Edits to a minibinder against a bacterial YdhG-like domain-containing protein

The target is a bacterial YdhG-like domain-containing protein, or possibly one domain of it: MLAEIQNYHSTFSLEEQVIAALIYQIISKNLIEAEHKIWHRHPVWFIEGNPIVGYSKQKKGIRLMFWSGADFEEKDLNILGEKFKDASIFYNSYSEINENDIVRWLEKSKKIQWDYKNLVKRKGQLVRL

The starting binder has 84 residues: GSNEPVTKKELRKAQRLLKSVEKRVKASGIDNAELKKNLRFLRRLLADVADLKKTDQERRVALNAFHILFASVEKLFAALLAAQ

Predicted starting complex, target first:
């Protein structure tokens, strides 16, 4: 785990640190082809420069967000972006984490991608890959 | 994988780890609120690992959470000992 991500987690409550560590482990195990870094102040995974998945602490809890998740047909990714194709879920307890769901969402994220990498080049038009 | 049942051996190991750290904390005489809170959370996680009403996946997630928290408790306890 990168030092900057450990530092990010260290600012959380104990429950939130456990949630974040579990999510980090699941993503890292199942998205081995991705690179990850702190991007926009939270951890984000990229495949060939395209953002795929990330998590952040917000007032409502730990948010897990998939940049293309609106097309996954997954009811539990119930916080839909208004402008783009992102979809999210919030966690407030470790017991709310369903690892099988996250693994399935990660598998879908490899096949269902919108081209966020080139969004600026296309003047704000989001294109399916 | 995430669907594998928690084995009796894994459960007994987690139980031994918790009992060991509780004993060491008592022997140290350290009275620290954060350490007490962490130990209560470890006990709750261990109860979830042992809960046969939970699915195999739920128990596996609880066990992973237990080991994450246990490592943090060991670091906190070591820091408190060094500060004595």
């Amino acid at each position: 785990m990168l030092a900057e991500i450990q530092n990010y987690h260290s600012t959380f409550s104990l429950e939130e640190q456990v949630i974040a560590a579990l999510i980090y482990q699941i993503i890292s195990k199942n998205l081995i082809e991705a690179e990850h870094k702190i991007w926009h102040r939270h951890p984000v995974w990229f495949i060939e420069g395209n953002p795929i998945v990330g998590y952040s602490k917000q007032k409502k809890g730990i948010r897990l967000m998939f940049w293309s998740g609106a097309d996954f047909e997954e009811k539990d990714l119930n916080i839909l972006g208004e402008k783009f194709k992102d979809a999210s879920i919030f966690y407030n307890s470790y017991s709310e984490i369903n690892e099988n769901d996250i693994v399935r969402w990660l598998e879908k994220s490899k096949k269902i991608q919108w081209d966020y990498k080139n969004l600026v080049k296309r003047k704000g038009q989001l294109v399916r890959l | 994988g995430s669907n594998e049942p928690v084995t009796k051996k894994e459960l007994r190991k987690a139980q031994r780890l918790l009992k060991s750290v509780e004993k060491r904390v008592k022997a140290s005489g350290i009275d620290n609120a954060e350490l007490k809170k962490n130990l209560r959370f470890l006990r709750r996680l261990l109860a979830d690992v042992a809960d046969l009403k939970k699915t195999d996946q739920e128990r596996r997630v609880a066990l992973n959470a237990f080991h994450i928290l246990f490592a943090s408790v060991e670091k906190l306890f070591a820091a408190l000992l060094a500060a004595q």

All structures and binding outcomes here come from computed predictions, not from measurement.

1. Binder residues Leu45 and Ala62 both rest against the target's Tyr94. Does Leu45Trp/Ala62Val make this a better binder? No, it is predicted to be a far worse one, and the start remains the incumbent, the best design so far. The variant cannot be placed reliably on the target. Two enlarged side chains may crowd Tyr94, but there are no contacts to confirm it.

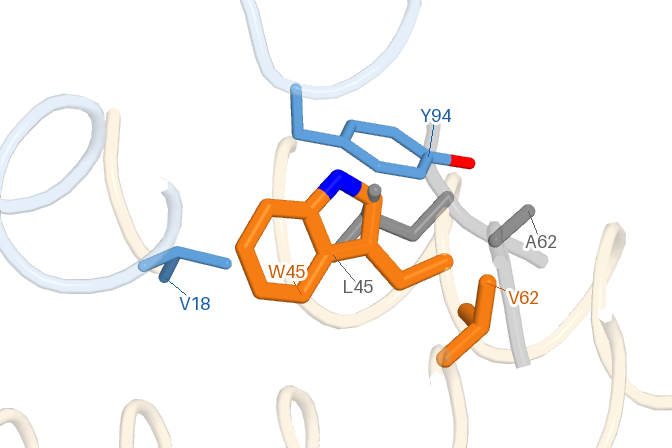
Leu45Trp/Ala62Val near target Val18 and Tyr94, with old side chains in gray, new ones in orange and target residues in blue. In every panel, a dashed line is a polar contact in that particular model; the description keeps to bonds found in a majority of the models.

2. Binder Phe41 lies against target Leu14, Glu15 and Tyr94. How does the Phe41Ser variant bind compared with the incumbent? It is predicted to bind far more weakly and is dropped. Serine keeps no lasting contact, probably because it is too small and polar to replace a ring that spans three target residues.

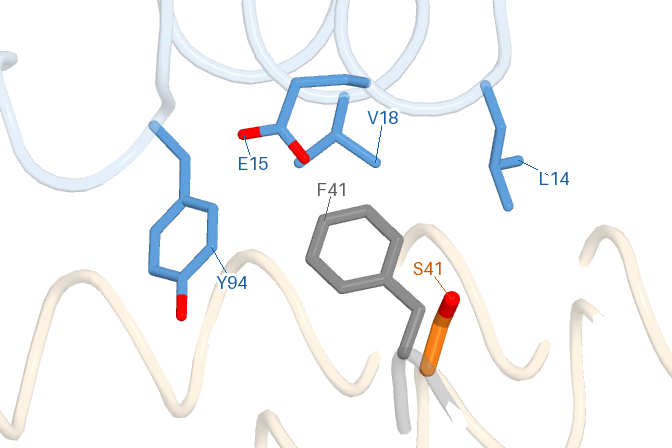
Phe41Ser with target Leu14, Glu15, Val18 and Tyr94.

3. Binder Leu45 touches target Tyr94, while binder Ser72 has no consistent partner. Is binding better after Leu45Ile/Ser72Ala, or not? Better, yes, in the prediction, and this becomes the incumbent. Ile45 stays against Tyr94, and Ala72 meets target Leu14. The added nonpolar contact may help, as may isoleucine's shape, but the two effects cannot be separated.

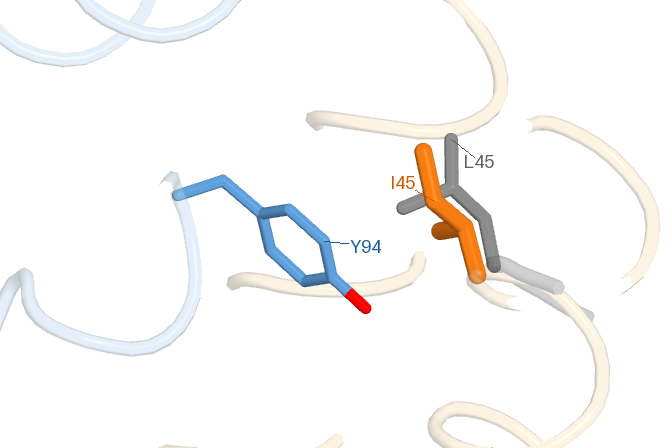
Leu45Ile beside target Tyr94.

4. Binder Ala65 sits against target Tyr94, and binder Ile68 covers target Val18, Ala21 and Leu22. Does the binder bind better with Ala65Leu/Ile68Arg? No, predicted binding is far worse, and the incumbent stays. Leu65 reaches Val18 and Tyr94, but Arg68 finds no stable partner. The binder shifts, losing the links from its Asn3 and Gln57 to target Asn100 and Glu99. A charge facing a hydrophobic patch, extra bulk at 65, or both could be responsible.

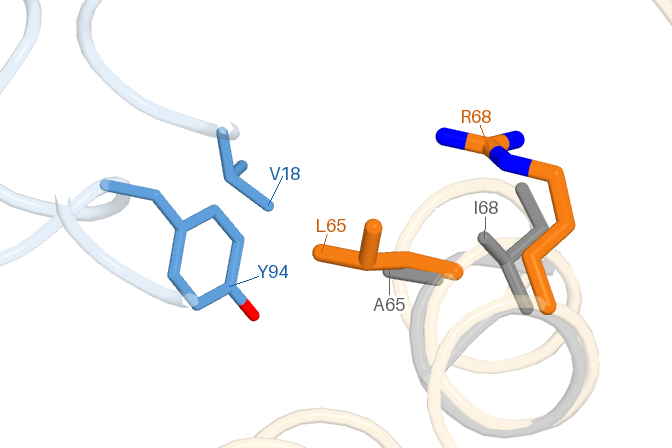
Ala65Leu/Ile68Arg near target Val18 and Tyr94, with the old binder laid onto the new pose.

5. Binder Leu69 contacts target Leu14 and Val18. How would binding shift with Leu69Ala? It is predicted to strengthen, and the edit is carried forward. Ala69 touches only Leu14, so the gain comes with less contact at this position. A short side chain may let the binder's third helix settle more comfortably against the target.

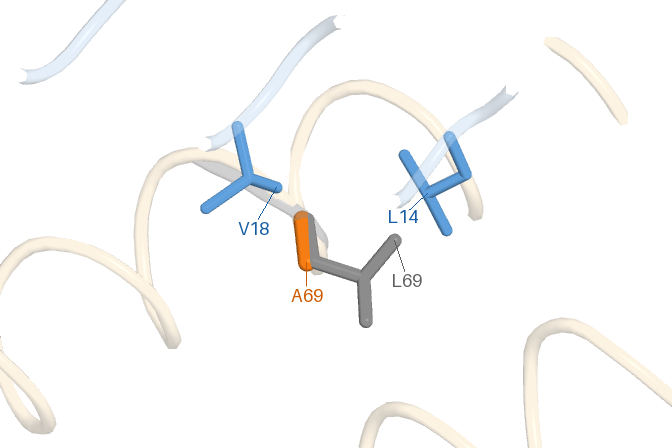
Leu69Ala with target Leu14 and Val18.

6. Binder Phe41 now spans target Leu14, Glu15, Val18 and Tyr94, and binder Ile68 still covers target Val18, Ala21 and Leu22. True or false: would Phe41Lys/Ile68Tyr cost some binding? True, the prediction shows a loss, and the pair is dropped. Lys41 keeps Leu14 and forms a salt bridge with Glu15, while binder Arg44 loses its own bridge to that residue. Tyr68 keeps only Ala21 and Leu22. Trading one salt bridge for another probably cannot repay the lost hydrophobic packing.

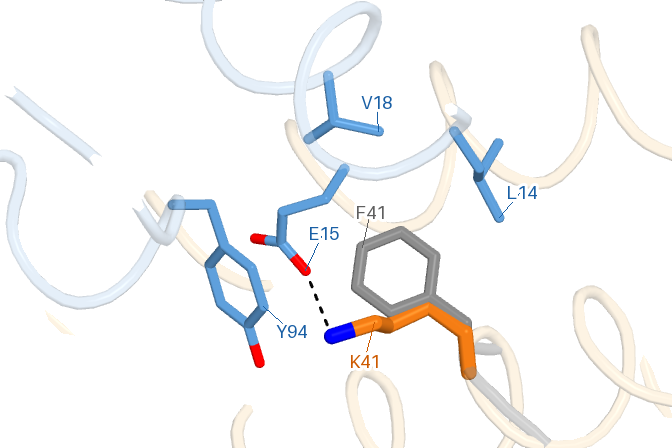
Phe41Lys among target Leu14, Glu15, Val18 and Tyr94.

7. Binder Asn38 touches target Leu14, and binder Ile45 touches target Tyr94. Does Asn38Val/Ile45Tyr make a better binder? No, a worse one by prediction, so the incumbent holds. Val38 keeps Leu14, while Tyr45 meets target Val18 and Tyr94 and hydrogen-bonds to target Glu15. Binder Val61 and Ala62 gain contact with Tyr94, but binder Phe41 loses Val18 and Tyr94, and binder Ala69 loses Leu14. The new ring may be displacing Phe41.

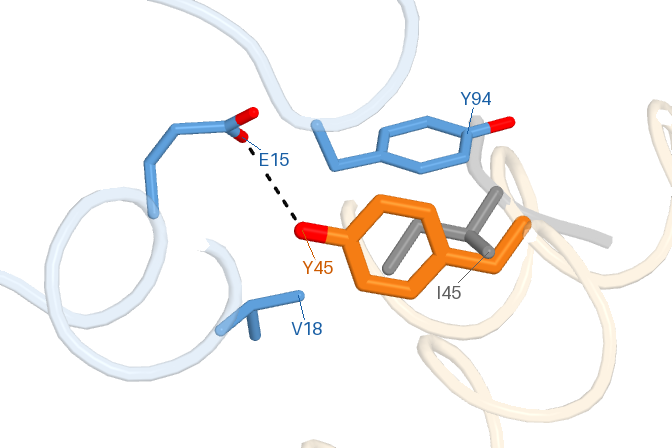
Ile45Tyr with target Glu15, Val18 and Tyr94.

8. Binder Asn3 hydrogen-bonds to target Asn100, and binder Ala72 now only grazes target Leu14 and Gln17. How does Asn3Lys/Ala72Trp compare with the incumbent? It is expected to bind more weakly and is set aside. Trp72 lies against both residues and hydrogen-bonds to Gln17, whereas Lys3 hardly reaches Asn100. The lost loop hydrogen bond or the bulk of tryptophan may outweigh the new contacts.

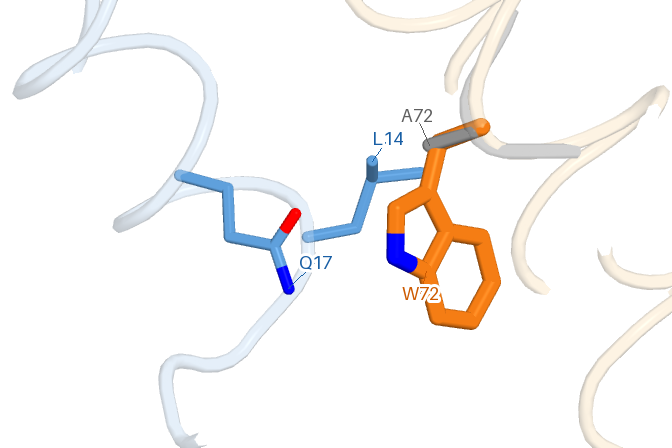
Ala72Trp beside target Leu14 and Gln17.

9. Binder Phe41 covers target Leu14, Glu15, Val18 and Tyr94, and binder Ala65 also meets Tyr94. Is binding better after Phe41Tyr/Ala65Gly, or not? Not better; it is predicted to be about the same, and the incumbent stays. Tyr41 keeps the same partners, while Gly65 only brushes target Val18 and Leu22. Preserving the ring seems to matter more than preserving alanine's methyl group.

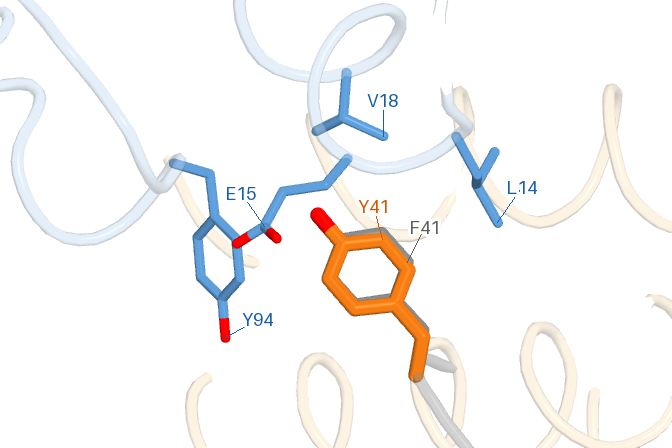
Phe41Tyr with target Leu14, Glu15, Val18 and Tyr94.

10. Binder Glu4 has no regular target contact, and binder Val61 lightly touches target Leu22, Tyr94, Ile97 and Glu99. Does the binder do better with Glu4Ala/Val61Thr? No, computed binding is about the same, and neither edit is kept. Ala4 remains unengaged, and Thr61 skims Leu22, Tyr94 and Ile97. Both positions appear peripheral, and binder Gln57 loses its hydrogen bond to the Glu99 backbone at no evident cost.

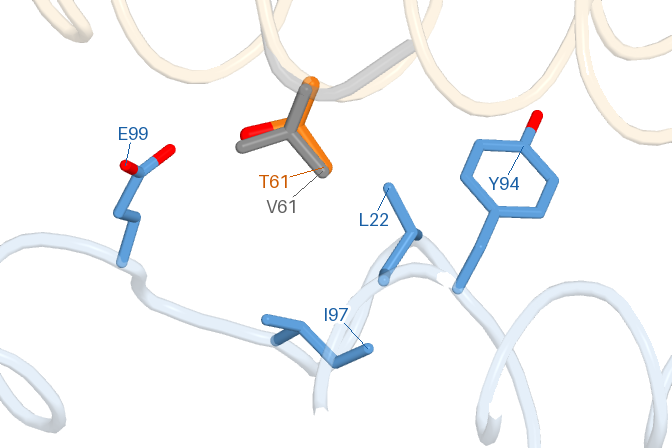
Val61Thr near target Leu22, Tyr94, Ile97 and Glu99.

11. Binder Arg44 forms a salt bridge with target Glu15, and binder Ala69 touches target Leu14. How would binding shift with Arg44Gln/Ala69Ile? It is predicted to weaken greatly, so the incumbent stands. Gln44 has no lasting contact, and Ile69 presses on target Leu14 and Val18, as leucine did before step 5. Renewed bulk at 69 is a plausible cause, though this step cannot separate it from the lost bridge.

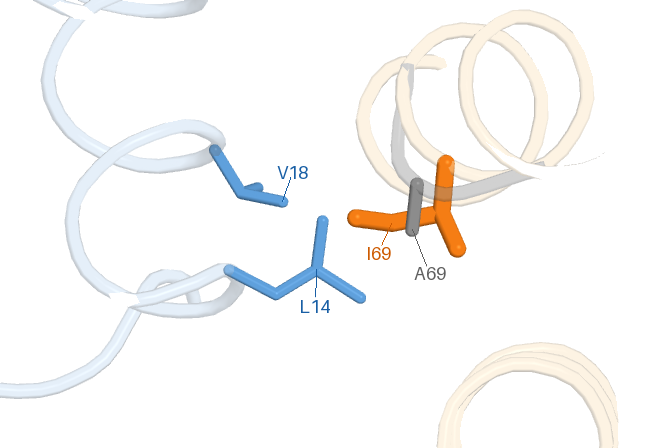
Ala69Ile with target Leu14 and Val18.

12. Binder Arg44 pairs with target Glu15, while binder Val61 skims target Leu22, Tyr94, Ile97 and Glu99. Is it true that Arg44Ala/Val61Ile would cost some binding? No, predicted binding is retained, though the incumbent is not replaced. Ala44 just grazes Tyr94, Ile61 settles against Leu22 and Ile97, and binder Gln57 loses its hydrogen bond to Glu99. Unless Ile61 compensates, the salt bridge looks dispensable, which points toward Ile69 as the problem in step 11.

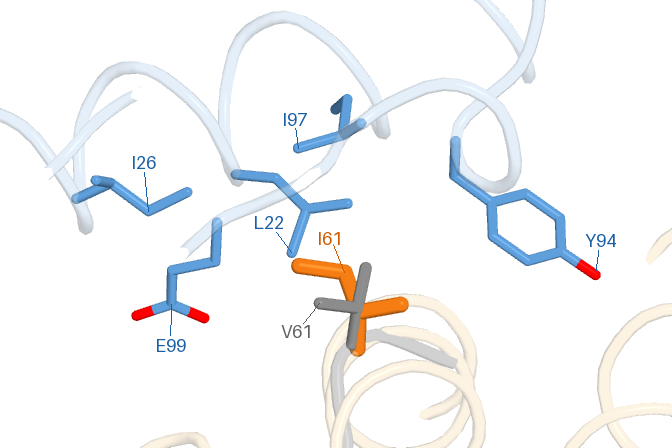
Val61Ile among target Leu22, Ile26, Tyr94, Ile97 and Glu99.

13. Binder Glu34 makes no consistent contact, and binder Asn38 rests on target Leu14. Does Glu34Lys/Asn38Asp make a better binder? No, the prediction is much the same, and the edits are not kept. Lys34 is also unengaged, and Asp38 still meets Leu14. Aspartate's similarity in shape to asparagine probably preserves that contact.

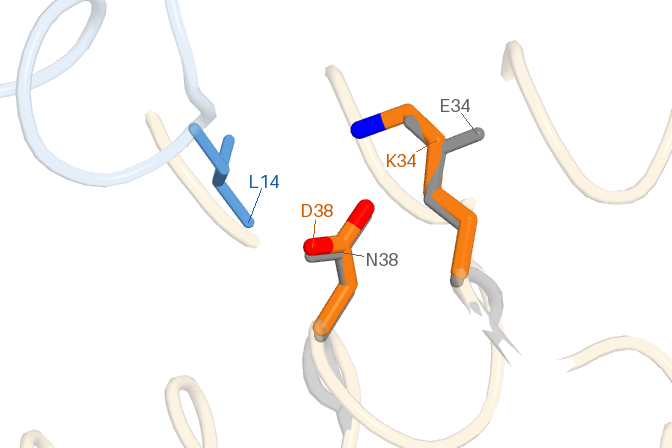
Glu34Lys/Asn38Asp shown with target Leu14.

14. Binder Phe41 contacts target Leu14, Glu15, Val18 and Tyr94, while binder Ala72 brushes target Leu14 and Gln17. How does Phe41Trp/Ala72Ile bind compared with the incumbent? It is modelled to bind about as well, and the incumbent remains. Trp41 keeps the ring's partners and hydrogen-bonds to Glu15, and Ile72 sits against Leu14 and Gln17. These gains may be offset as binder Arg44 loses its salt bridge and binder Ala69 loses Leu14.

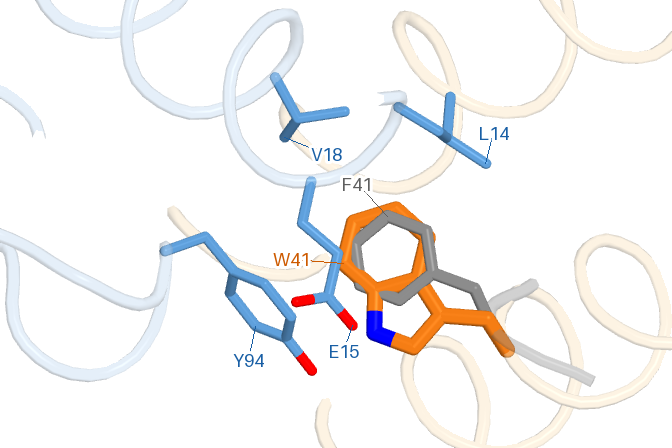
Phe41Trp among target Leu14, Glu15, Val18 and Tyr94.

15. Binder Ser2, in the opening loop, touches target Glu99, and binder Ala72 grazes target Leu14 and Gln17. Is binding better after Ser2Pro/Ala72Gly, or not? Better, yes, as computed, and both edits join the incumbent. Pro2 keeps Glu99, Gly72 scarcely reaches Leu14, and binder Ala69 loosens from Leu14. The contacts do not explain the gain; proline might stiffen the loop, or glycine might ease the fit.

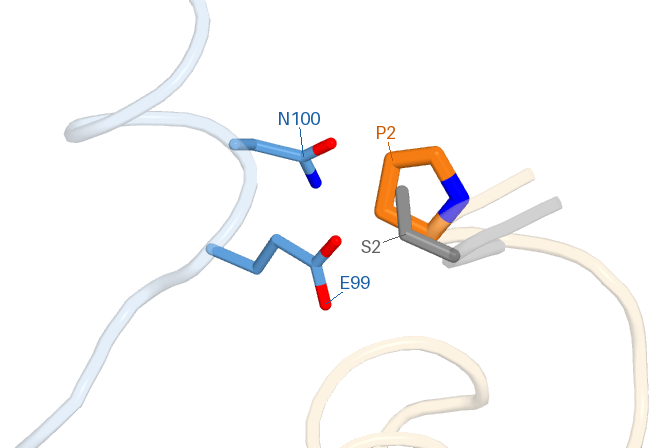
Ser2Pro near target Glu99 and Asn100.

16. Binder Ile45 rests on target Tyr94, and binder Ala69 now only skims target Leu14 and Val18. Does the binder bind better with Ile45Arg/Ala69Met? No, far worse in the prediction, and the pair is dropped. Arg45 lies against Tyr94 and hydrogen-bonds to it, and Met69 engages Leu14 and Val18. In the binder, Val61 and Ala62 gain packing against Tyr94 while Phe41 and Asp48 lose it, and Arg44 loses its salt bridge. Either long side chain may disrupt a close fit.

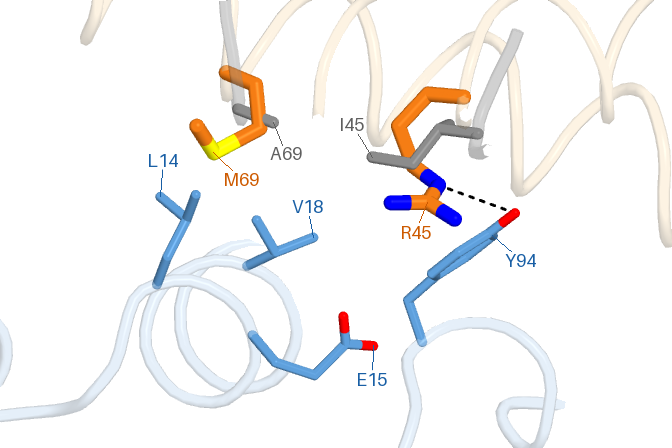
Ile45Arg/Ala69Met with target Leu14, Glu15, Val18 and Tyr94.

17. Binder Phe41 still spans target Leu14, Glu15, Val18 and Tyr94. How would binding shift with Phe41Tyr alone? It is predicted to change little, so phenylalanine stays. Tyr41 makes the same contacts, suggesting that the ring does the work and the hydroxyl adds little.

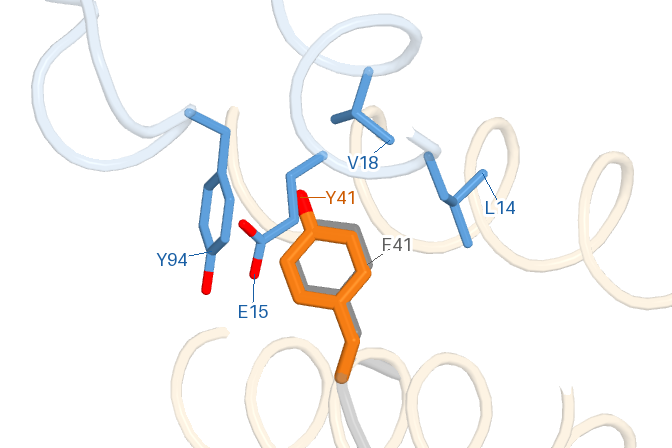
Phe41Tyr beside target Leu14, Glu15, Val18 and Tyr94.

The best design overall carries Ser2Pro/Leu45Ile/Leu69Ala/Ser72Gly. It is predicted to bind far better than the start, and its interface is modelled with confidence: GPNEPVTKKELRKAQRLLKSVEKRVKASGIDNAELKKNLRFLRRILADVADLKKTDQERRVALNAFHIAFAGVEKLFAALLAAQ

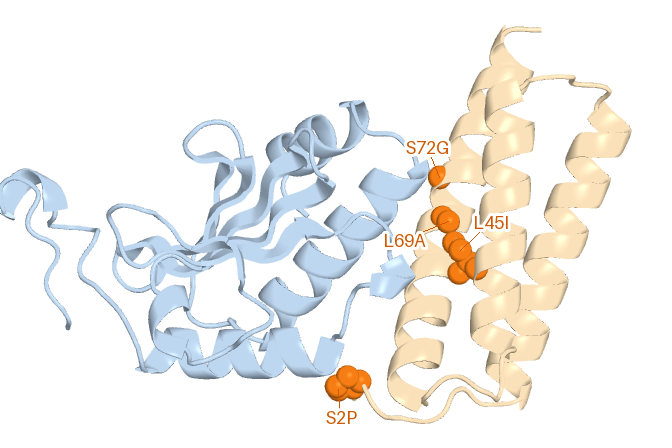
The whole final complex, with the target in pale blue, the binder in pale orange and side chains that differ from the start as orange spheres.

For this target, the predictions favor close, mostly nonpolar packing over its Leu14, Val18, Ala21, Leu22 and Tyr94. Binder position 41 needs an aromatic ring: phenylalanine and tyrosine serve alike, and tryptophan appears tolerated. Isoleucine suits binder position 45, against target Tyr94, and position 68, against target Val18, Ala21 and Leu22, although that evidence comes from paired edits. Small residues are favored nearby, most clearly alanine at 69, and more tentatively alanine or glycine at 65 and 72.

Around this core, the best design has binder Pro2 against target Glu99, and hydrogen bonds from binder Asn3, Asp48 and Gln57 to target Asn100, Tyr94 and the Glu99 backbone, respectively. The Gln57 bond and the salt bridge from binder Arg44 to target Glu15 appear expendable. The predictions argue against removing the ring at 41 or adding bulk at 69 and, less certainly, against aromatic or charged side chains at 45 and 68. Extra contacts alone are a poor guide, since several variants gain them and are still predicted to bind more weakly.